# Refining a minibinder against a DUF4019 protein

The target is a DUF4019 domain-containing protein from an unclassified Pseudoalteromonas, and the sequence here may be one domain of it. Its site spans a sheet, a neighbouring loop and a largely hydrophobic helical patch.

Target sequence: MKKQCVLLVFMVFATFNLQANEEQTAATQWLALVDSGDYSLSWQHSGTFFKENVSQDLWVSKLGEVRNPLGDVKSRQQLNRKTFDSLPQLPKGEYVLLQFNTDFANRSESTETVTLKKSDQKWLVIGYFIQ

Starting binder, with 82 residues and three helices: DEIEEIKKKAKRLLRRLARYVYELISDDNLSEEREKELMRLMDETTEELKKLAEELLSSGNKEKEKIGEEIKAKIKFFFEPQ

Backbone model:
Amino acid sequence: MKKQCVLLVFMVFATFNLQANEEQTAATQWLALVDSGDYSLSWQHSGTFFKENVSQDLWVSKLGEVRNPLGDVKSRQQLNRKTFDSLPQLPKGEYVLLQFNTDFANRSESTETVTLKKSDQKWLVIGYFIQ
Amino acid sequence: DEIEEIKKKAKRLLRRLARYVYELISDDNLSEEREKELMRLMDETTEELKKLAEELLSSGNKEKEKIGEEIKAKIKFFFEPQ
């Protein structure tokens, strides 16, 4: 109730908020690069597993082929979030799948799936596809 | 005609993989047994796609080799809209 109690609650809330949103923030920041057409930068900011398995040139080329015809993002709403300790064809680890319902200028009701892996205390994107 | 049938097969397998991923993430009431089954089905479908890609990459046909490379990329990153 006193000033010190209010400060303590505020500090705890701020700390919790940062930890709870790390993978969602990482995905949103990464998607912003893709949405603005910065495909090269989206590759540079992806996880090591992703970079070791896909060349930057291939990524830029294929992501452009998929995203350029869709046009600008009109809306994006997260549908689902699920965590896993393992996924097929991937090493054991900490994974989060995020799913979005996304309307593009040229195609509505698309589903985006973003896969993130935690490495060295950071959540990094290691997969992306649109349905 | 042969190239078109290969493209149809790859598209069918990729859509199947996408449906498994969709169910895996979207169903909040998924049983542990169903989750394990989806993981197995995803693994099996991915292996079918890998086998198809390997056949295409070793074909000696330039157009087939390009499709094989695209399948390999799509397995890792699922670029194509459904």
């Amino acid at each position: 109730m006193k000033k010190q109690c209010v400060l303590l609650v505020f500090m705890v809330f701020a700390t919790f908020n940062l930890q709870a949103n790390e993978e969602q923030t990482a995905a949103t920041q990464w998607l912003a690069l893709v949405d603005s057409g910065d495909y090269s930068l989206s590759w540079q900011h992806s996880g090591t597993f992703f970079k070791e398995n896909v060349s930057q040139d291939l990524w830029v080329s294929k992501l452009g082929e998929v995203r350029n015809p869709l046009g600008d993002v009109k809306s994006r709403q997260q549908l689902n979030r699920k965590t896993f300790d393992s996924l097929p064809q991937l090493p054991k680890g900490e994974y989060v799948l995020l799913q979005f319902n996304t309307d593009f200028a040229n195609r509505s009701e698309s589903t985006e799936t973003v896969t993130l892996k935690k490495s060295d205390q950071k959540w990094l994107v290691i997969g992306y596809f649109i349905q | 005609d042969e190239i078109e049938e290969i493209k149809k097969k790859a598209k069918r397998l990729l859509r199947r993989l996408a449906r498994y991923v969709y169910e895996l993430i979207s169903d909040d009431n998924l049983s542990e047994e169903r989750e394990k089954e989806l993981m197995r089905l995803m693994d099996e479908t991915t292996e079918e796609l890998k086998k198809l890609a390997e056949e295409l990459l070793s074909s000696g046909n330039k157009e087939k080799e390009k499709i094989g490379e695209e399948i390999k990329a799509k397995i890792k990153f699922f670029f194509e809209p459904q």

All structures and binding outcomes here come from prediction rather than experiment. Each mutant is built on the best design so far, the baseline, and its swaps carry forward only if it beats that baseline. Target residues are labelled as such; all others are the binder's.

## 1. Glutamate 70 to proline, glutamate 80 to glutamine

Glu70, in helix 3, forms a salt bridge with target Lys62, while Glu80, in the tail, grazes target Val66 and Ile130. If these swaps are introduced, the predicted verdict is impaired binding.

The binder shifts, bringing Gln80 against target Phe49, Phe50 and Leu90. Proline removes the salt bridge and may also distort the helix.

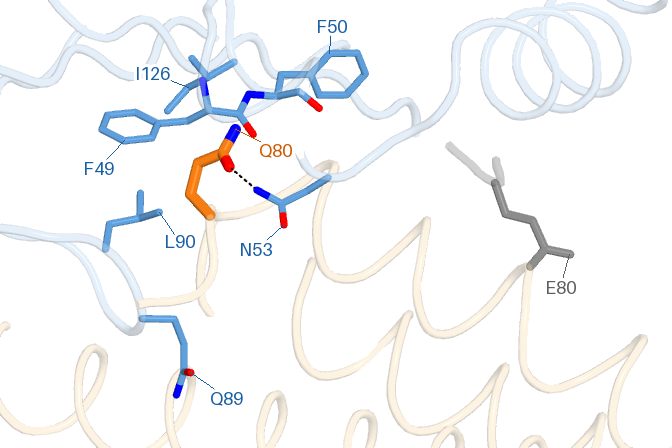
Glutamate 80 (gray) to glutamine (orange) near target Phe49, Phe50 and Leu90 (blue), with the old binder laid onto the new pose. Each close-up shows one of several predicted models, with close polar atoms joined by dashes; the text goes by what most predictions agree on, which may be fewer bonds.

## 2. Isoleucine 25 to valine, glutamate 47 to aspartate

Ile25, in helix 1, rests on target Asn80, Leu97, Leu98 and Gln99; Glu47, in helix 2, hydrogen-bonds to target Gln89. The model reports improved binding, making this the baseline.

Val25 gives up only target Leu98, and Asp47 keeps the hydrogen bond. Shorter side chains may fit more comfortably, though the contacts offer no clear explanation.

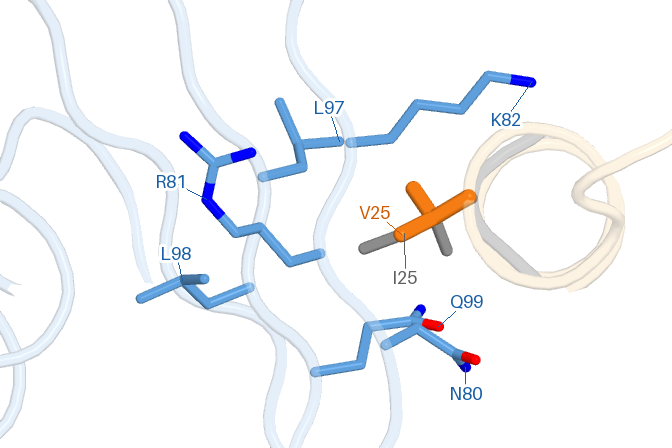
Isoleucine 25 to valine, near target Asn80, Leu97 and Gln99.

## 3. Arginine 19 to leucine, leucine 24 to serine

In helix 1, Arg19 brushes target Gln131, while Leu24 lies against target Phe84 and makes a backbone hydrogen bond to target Lys82. Against the baseline, the computed outcome is a large loss.

The mutant cannot be placed reliably on the target. Small, polar serine probably removes hydrophobic support, but losing Arg19 may matter too.

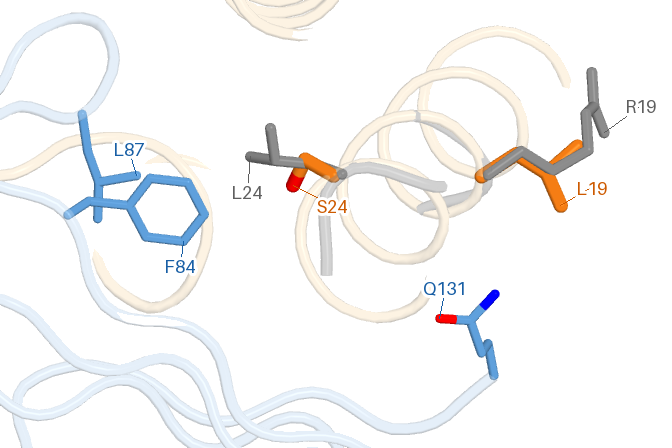
Leucine 24 to serine and arginine 19 to leucine, laid onto the earlier pose near target Phe84, Leu87 and Gln131.

## 4. Lysine 76 to phenylalanine, phenylalanine 78 to asparagine

Lys76, ending helix 3, touches target Asn53 and Val54, hydrogen-bonding to the former's backbone. Phe78, in the tail, leans on target Phe129. The swaps render the binder far more potent in prediction, and both carry forward.

Phe76 meets target Phe50 and Asn53, while Asn78 still touches target Phe129. Both form backbone-to-backbone hydrogen bonds with target Tyr128, and Asn78 also with target Ile130. Aromatic packing and strand-like pairing plausibly anchor the tail, though neither swap is tested alone.

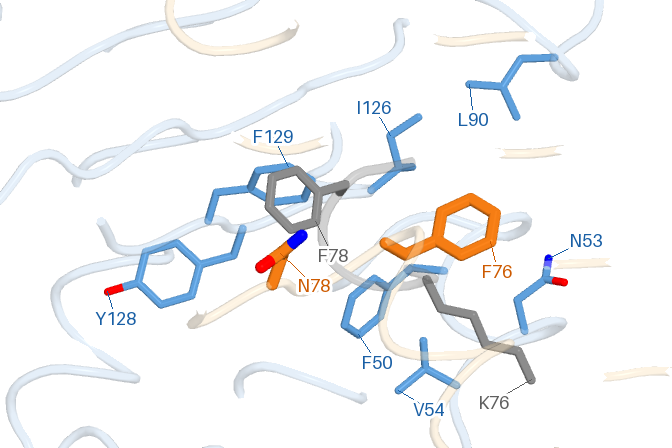
Lysine 76 to phenylalanine and phenylalanine 78 to asparagine, near target Phe50, Tyr128 and Phe129.

## 5. Arginine 19 to histidine, isoleucine 75 to tyrosine

Arg19 only skims target Gln131, as Ile75, in helix 3, does target Phe129. As modelled, these swaps leave the binder much less sticky.

His19 remains peripheral, Tyr75 finds no steady partner, and Ala18, Glu70 and Phe77 each lose some packing, although other contacts appear. The bulky tyrosine may disturb its neighbours, or Arg19 may have a role that contacts do not reveal.

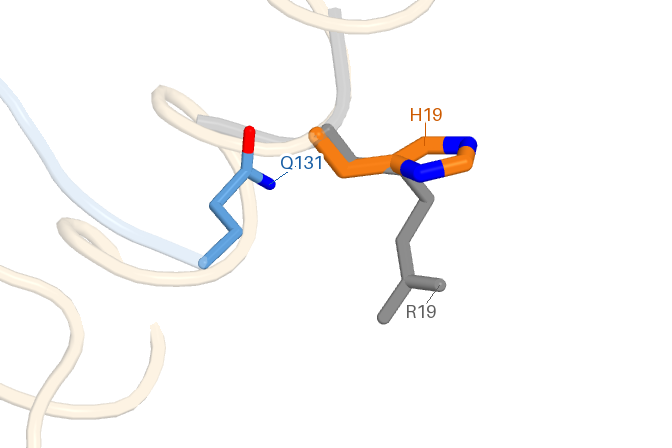
Arginine 19 to histidine, near target Gln131.

## 6. Valine 25 to leucine, asparagine 78 to leucine

Val25 sits on target Leu97 and Gln99, and Asn78 pairs with the backbone of target Tyr128 and Ile130. There is reason to expect much weaker binding.

Leu25 reaches additional target residues, Asn80, Lys82 and Thr113, but Leu78 loses the bond to target Ile130. Poorer tail pairing may outweigh the added contacts, or Leu25 may crowd the sheet.

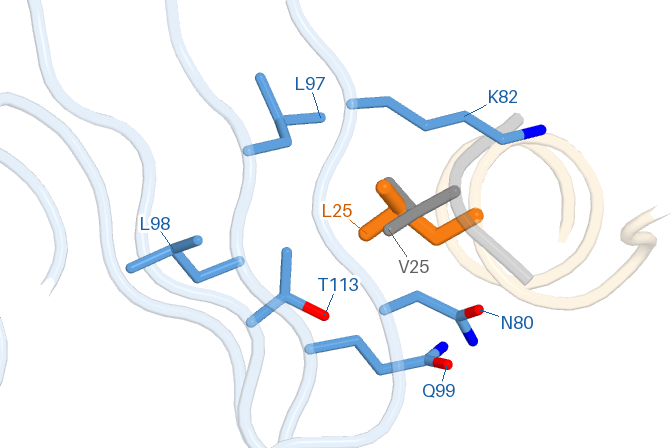
Valine 25 to leucine, near target Lys82, Leu97 and Thr113.

## 7. Alanine 18 to arginine, isoleucine 75 to valine

Ala18, in helix 1, touches target Phe129 and Gln131, with a backbone hydrogen bond to the latter; Ile75 grazes target Phe129. With these swaps, the predicted verdict is essentially no change.

Arg18 keeps the packing without the hydrogen bond, and Val75 stays marginal. A new backbone bond between Glu80 and target Ile130 may compensate.

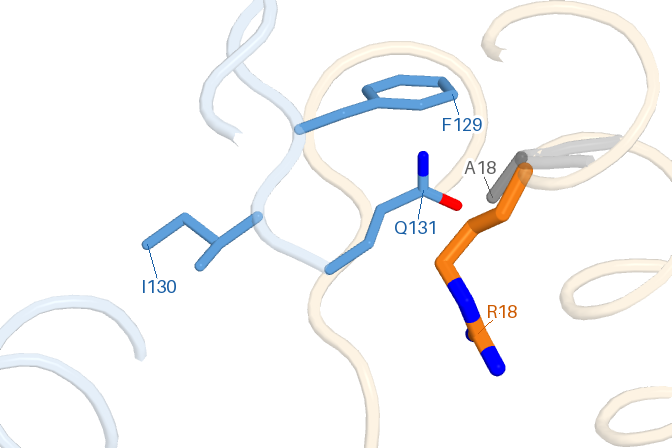
Alanine 18 to arginine, near target Phe129 and Gln131.

## 8. Leucine 30 to tyrosine, lysine 50 to proline

Leu30, in the loop after helix 1, hardly reaches target Lys82; Lys50, in helix 2, hydrogen-bonds to target Gln89. The model returns roughly unaltered binding.

Tyr30 gains a hydrogen bond to target Lys82, while Pro50 and Thr46 let go of target Gln89. These changes may cancel, or both may be minor.

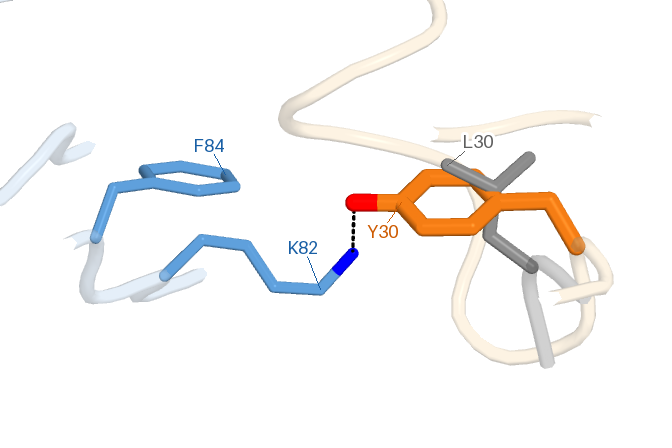
Leucine 30 to tyrosine, near target Lys82 and Phe84.

## 9. Tyrosine 22 to threonine, lysine 50 to histidine

Tyr22, in helix 1, lies against target Thr111 and Gln131, and Lys50 bonds to target Gln89. Relative to the baseline, the predicted outcome is a loss.

Thr22 hydrogen-bonds to target Gln131 but leaves target Thr111, Ala18 loses target Gln131, and His50 only brushes target Gln89. Since the previous mutant tolerates losing Lys50, the missing tyrosine ring is the likelier cause.

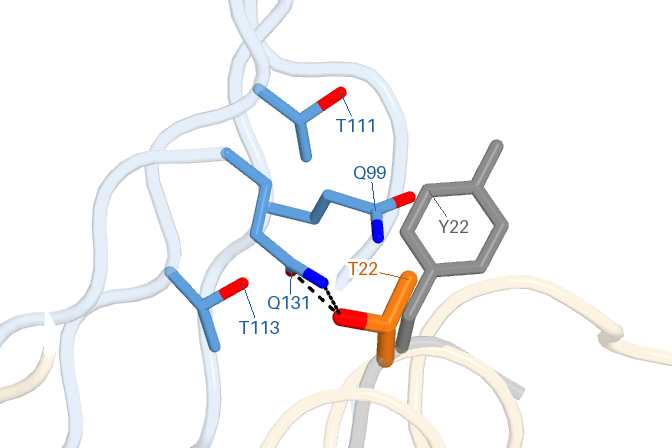
Tyrosine 22 to threonine, near target Thr111 and Gln131.

## 10. Aspartate 27 to asparagine, aspartate 43 to asparagine

The backbone of Asp27, in a loop, bonds to target Lys82. Asp43, in helix 2, touches target Pro88 and hydrogen-bonds to target Gln89. The swaps leave the binder's computed potency about the same.

These contacts survive, and Asn43 adds a backbone bond to target Gln89. Neither negative charge appears essential.

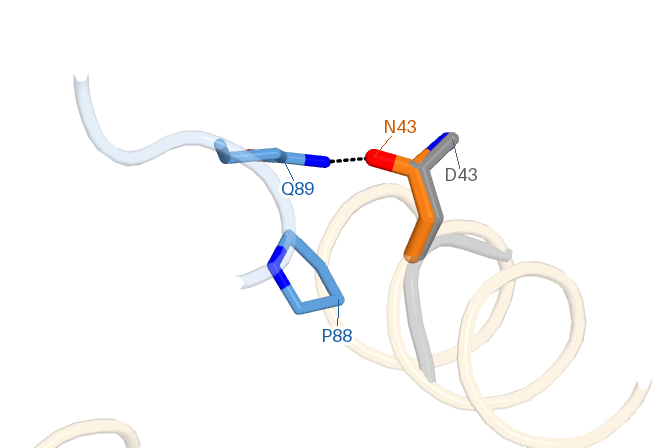
Aspartate 43 to asparagine, near target Pro88 and Gln89.

## 11. Tyrosine 22 to glutamine, glutamine 82 to asparagine

Tyr22 and the terminal Gln82 both contact target Gln131, with Tyr22 also reaching target Thr111. This mutant is predicted to be less sticky.

Both new residues hydrogen-bond to target Gln131, but position 22 again loses target Thr111. A polar bond seems a poor substitute for the ring's broad surface.

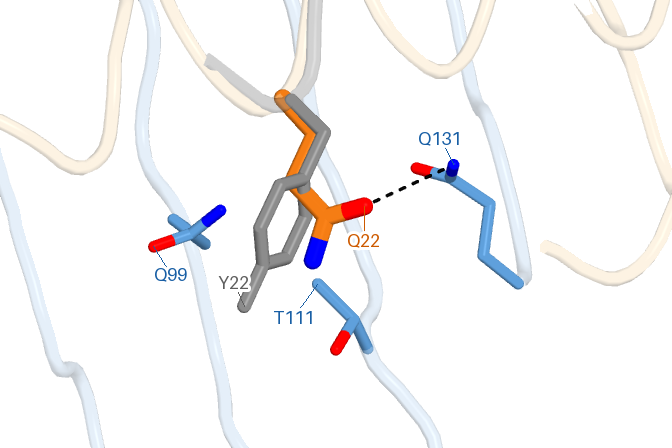
Tyrosine 22 to glutamine, near target Gln99, Thr111 and Gln131.

## 12. Leucine 17 to valine, phenylalanine 79 to methionine

Leu17, in helix 1, skims target Phe129; Phe79, in the tail, nestles among target Leu63, Val66, Tyr128 and Ile130. Weaker binding is to be expected from these swaps.

Both positions keep their partners, so contacts alone do not explain the result. Flexible methionine may fill the hydrophobic pocket less well, or valine may weaken helix 1.

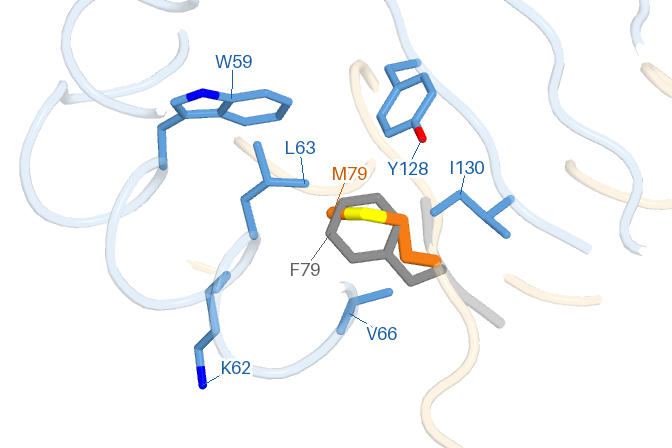
Phenylalanine 79 to methionine, near target Leu63, Val66, Tyr128 and Ile130.

## 13. Methionine 39 to asparagine, phenylalanine 79 to isoleucine

Met39, in helix 2, spans target Phe84, Leu87 and Pro88, while Phe79 occupies its pocket. If both are replaced this way, the computed verdict is severe impairment.

Asn39 retains only target Pro88, which Asp43 no longer touches. Ile79 keeps the pocket contacts. Lost hydrophobic packing at position 39 probably contributes, perhaps alongside a poorer fit at 79.

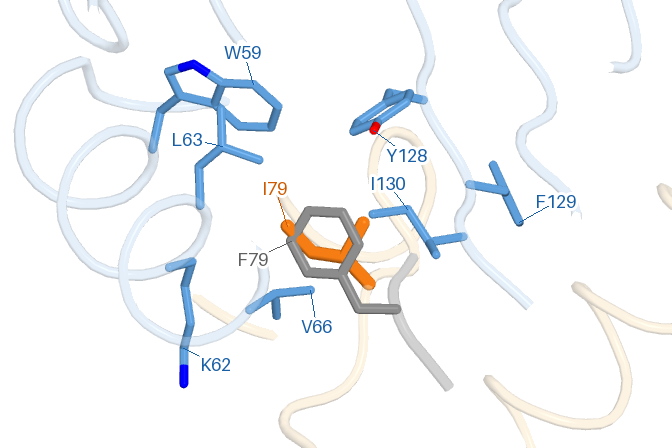
Phenylalanine 79 to isoleucine, near target Leu63, Val66 and Ile130.

## 14. Methionine 39 to leucine, phenylalanine 76 to glutamate

Met39 covers target Phe84, Leu87 and Pro88, and Phe76 meets target Phe50 and Asn53. The model reports impaired binding.

Leu39, though hydrophobic, also reaches only target Pro88, suggesting that methionine's length matters. Glu76 keeps the backbone pairing but sets a charge against target Phe50 and Val54, which is probably unfavorable.

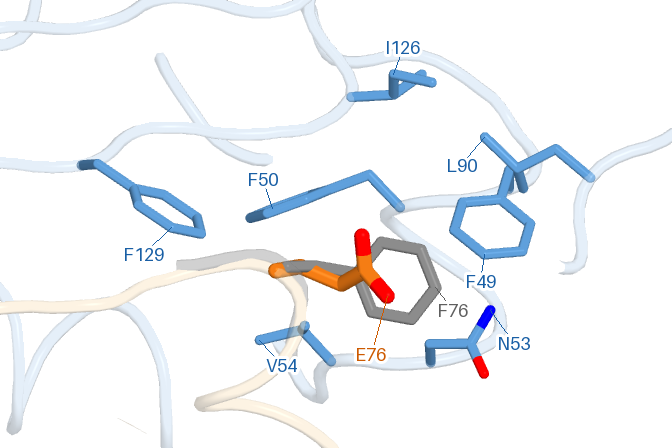
Phenylalanine 76 to glutamate, near target Phe50, Asn53 and Val54.

## 15. Leucine 30 to alanine, isoleucine 75 to leucine

Leu30 and Ile75 make only glancing contact with target Lys82 and Phe129, respectively. Compared with the baseline, the predicted outcome is a wash.

Ala30 has no steady partner and Leu75 remains peripheral, while Glu35 trades target Phe84 for a salt bridge with target Lys82. Neither swapped side chain seems to carry much of the interface.

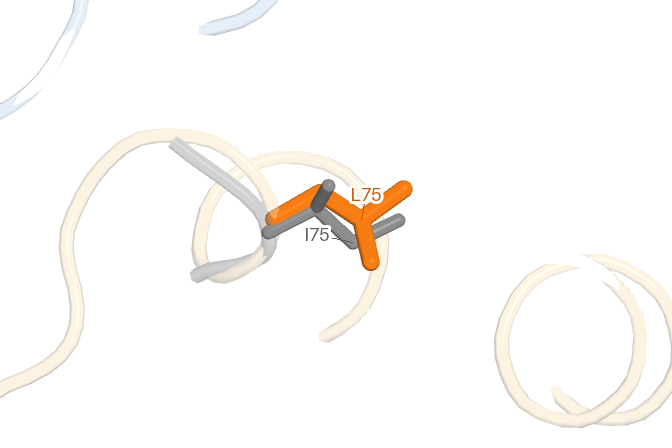
Isoleucine 75 to leucine, with no target residue close enough to draw.

## 16. Valine 25 to glutamine, phenylalanine 79 to aspartate

Val25 rests on target Leu97 and Gln99, and Phe79 fills the pocket beside target Leu63. The swaps render the modelled binder less potent.

Gln25 adds hydrogen bonds to the backbone of target Asn80 and Leu97, but Asp79 holds only target Val66, and Ala18 and Tyr22 lose target Gln131. A short, charged side chain likely suits the oily pocket poorly.

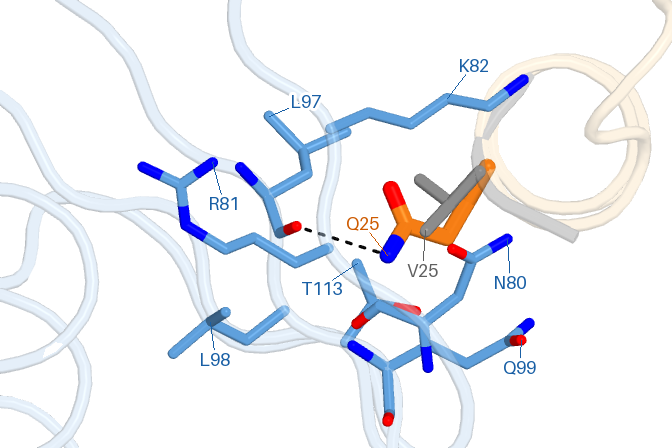
Valine 25 to glutamine, near target Asn80, Leu97 and Gln99.

## 17. Aspartate 27 to lysine, alanine 73 to proline

Asp27 bonds through its backbone to target Lys82; Ala73, in helix 3, touches target Val54. In prediction, the pair makes the binder less sticky.

Lys27 keeps its bond and Pro73 adds target Leu58, so lost contacts are not the explanation. Proline may strain the helix, or Lys27 may repel the target's lysine.

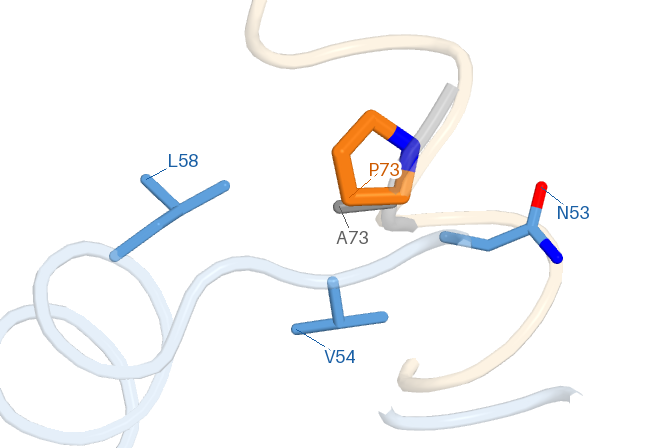
Alanine 73 to proline, near target Val54 and Leu58.

## 18. Phenylalanine 76 to tryptophan, phenylalanine 77 to tryptophan

Phe76 contacts target Phe50 and Asn53, while Phe77, starting the tail, contacts target Phe50, Val54, Trp59 and Lys62. There are grounds to expect weaker binding.

Trp76 adds target Val54 and Leu90, and Trp77 adds target Leu58, but Ala18 loses its packing against target Gln131. The larger rings may keep the binder from seating well elsewhere.

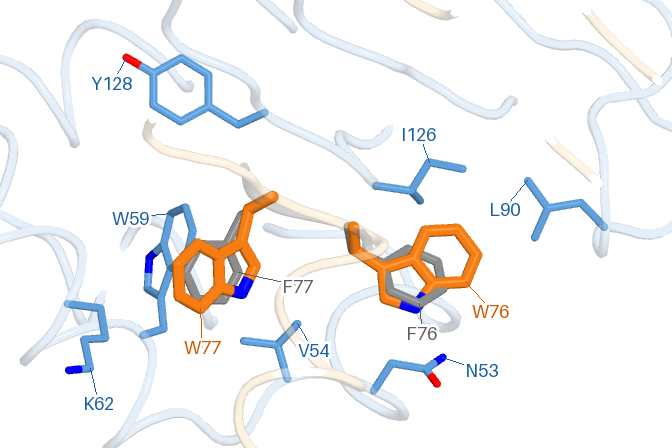
Phenylalanines 76 and 77 to tryptophan, near target Val54, Trp59 and Leu90.

## 19. Alanine 18 to glycine, phenylalanine 77 to methionine

Ala18 touches target Phe129 and Gln131, and Phe77 lies on the helical patch around target Trp59. If these swaps are made, the predicted verdict is improvement, and both are kept.

Gly18 retains only the backbone bond to target Gln131, which Tyr22 no longer touches. Met77 keeps target Val54, Trp59 and Lys62 but leaves target Phe50. Contacts do not explain the gain; less bulk at either position may ease the fit.

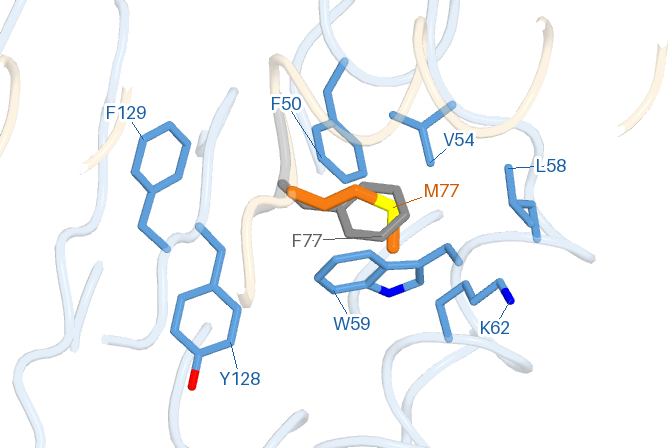
Phenylalanine 77 to methionine, near target Val54, Trp59 and Lys62.

## The resulting design

Mutant 19 is the best overall, combining its own swaps with those of mutants 2 and 4. Its interface is confidently modelled, and its predicted binding is far better than that of the starting design.

Final sequence: DEIEEIKKKAKRLLRRLGRYVYELVSDDNLSEEREKELMRLMDETTDELKKLAEELLSSGNKEKEKIGEEIKAKIFMNFEPQ

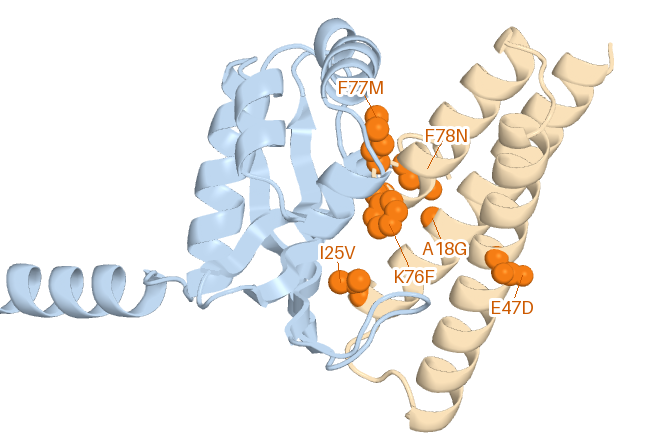
The final complex, with the target pale blue, the binder pale orange and side chains that differ from the start as orange spheres.

## What this target wants from a binder

Because the swaps come in pairs, preferences at single positions are inferences. The predictions favor backbone pairing of Phe76 and Asn78 with the strand carrying target Tyr128 and Ile130. Around it, they favor hydrophobic side chains: Phe76 against target Phe50, Met77 against target Val54 and Trp59, and Phe79 in the pocket by target Leu63 and Val66.

On the sheet, they favor a ring at 22, leucine at 24 and compact valine at 25, with Arg19 left in place. Glycine at 18 does well alongside Met77. Position 39 seems to need methionine's reach to cover target Phe84, Leu87 and Pro88, while Glu70 supplies a countercharge for target Lys62. Positions 30, 43 and 50 appear more forgiving, as does 75 when it stays aliphatic.

The predictions disfavor proline at 70 or 73, acidic residues at 76 or 79, paired tryptophans at 76 and 77, and trading the packing at 22, 24 or 39 for smaller polar groups. Extra contacts alone do not reliably improve predicted binding.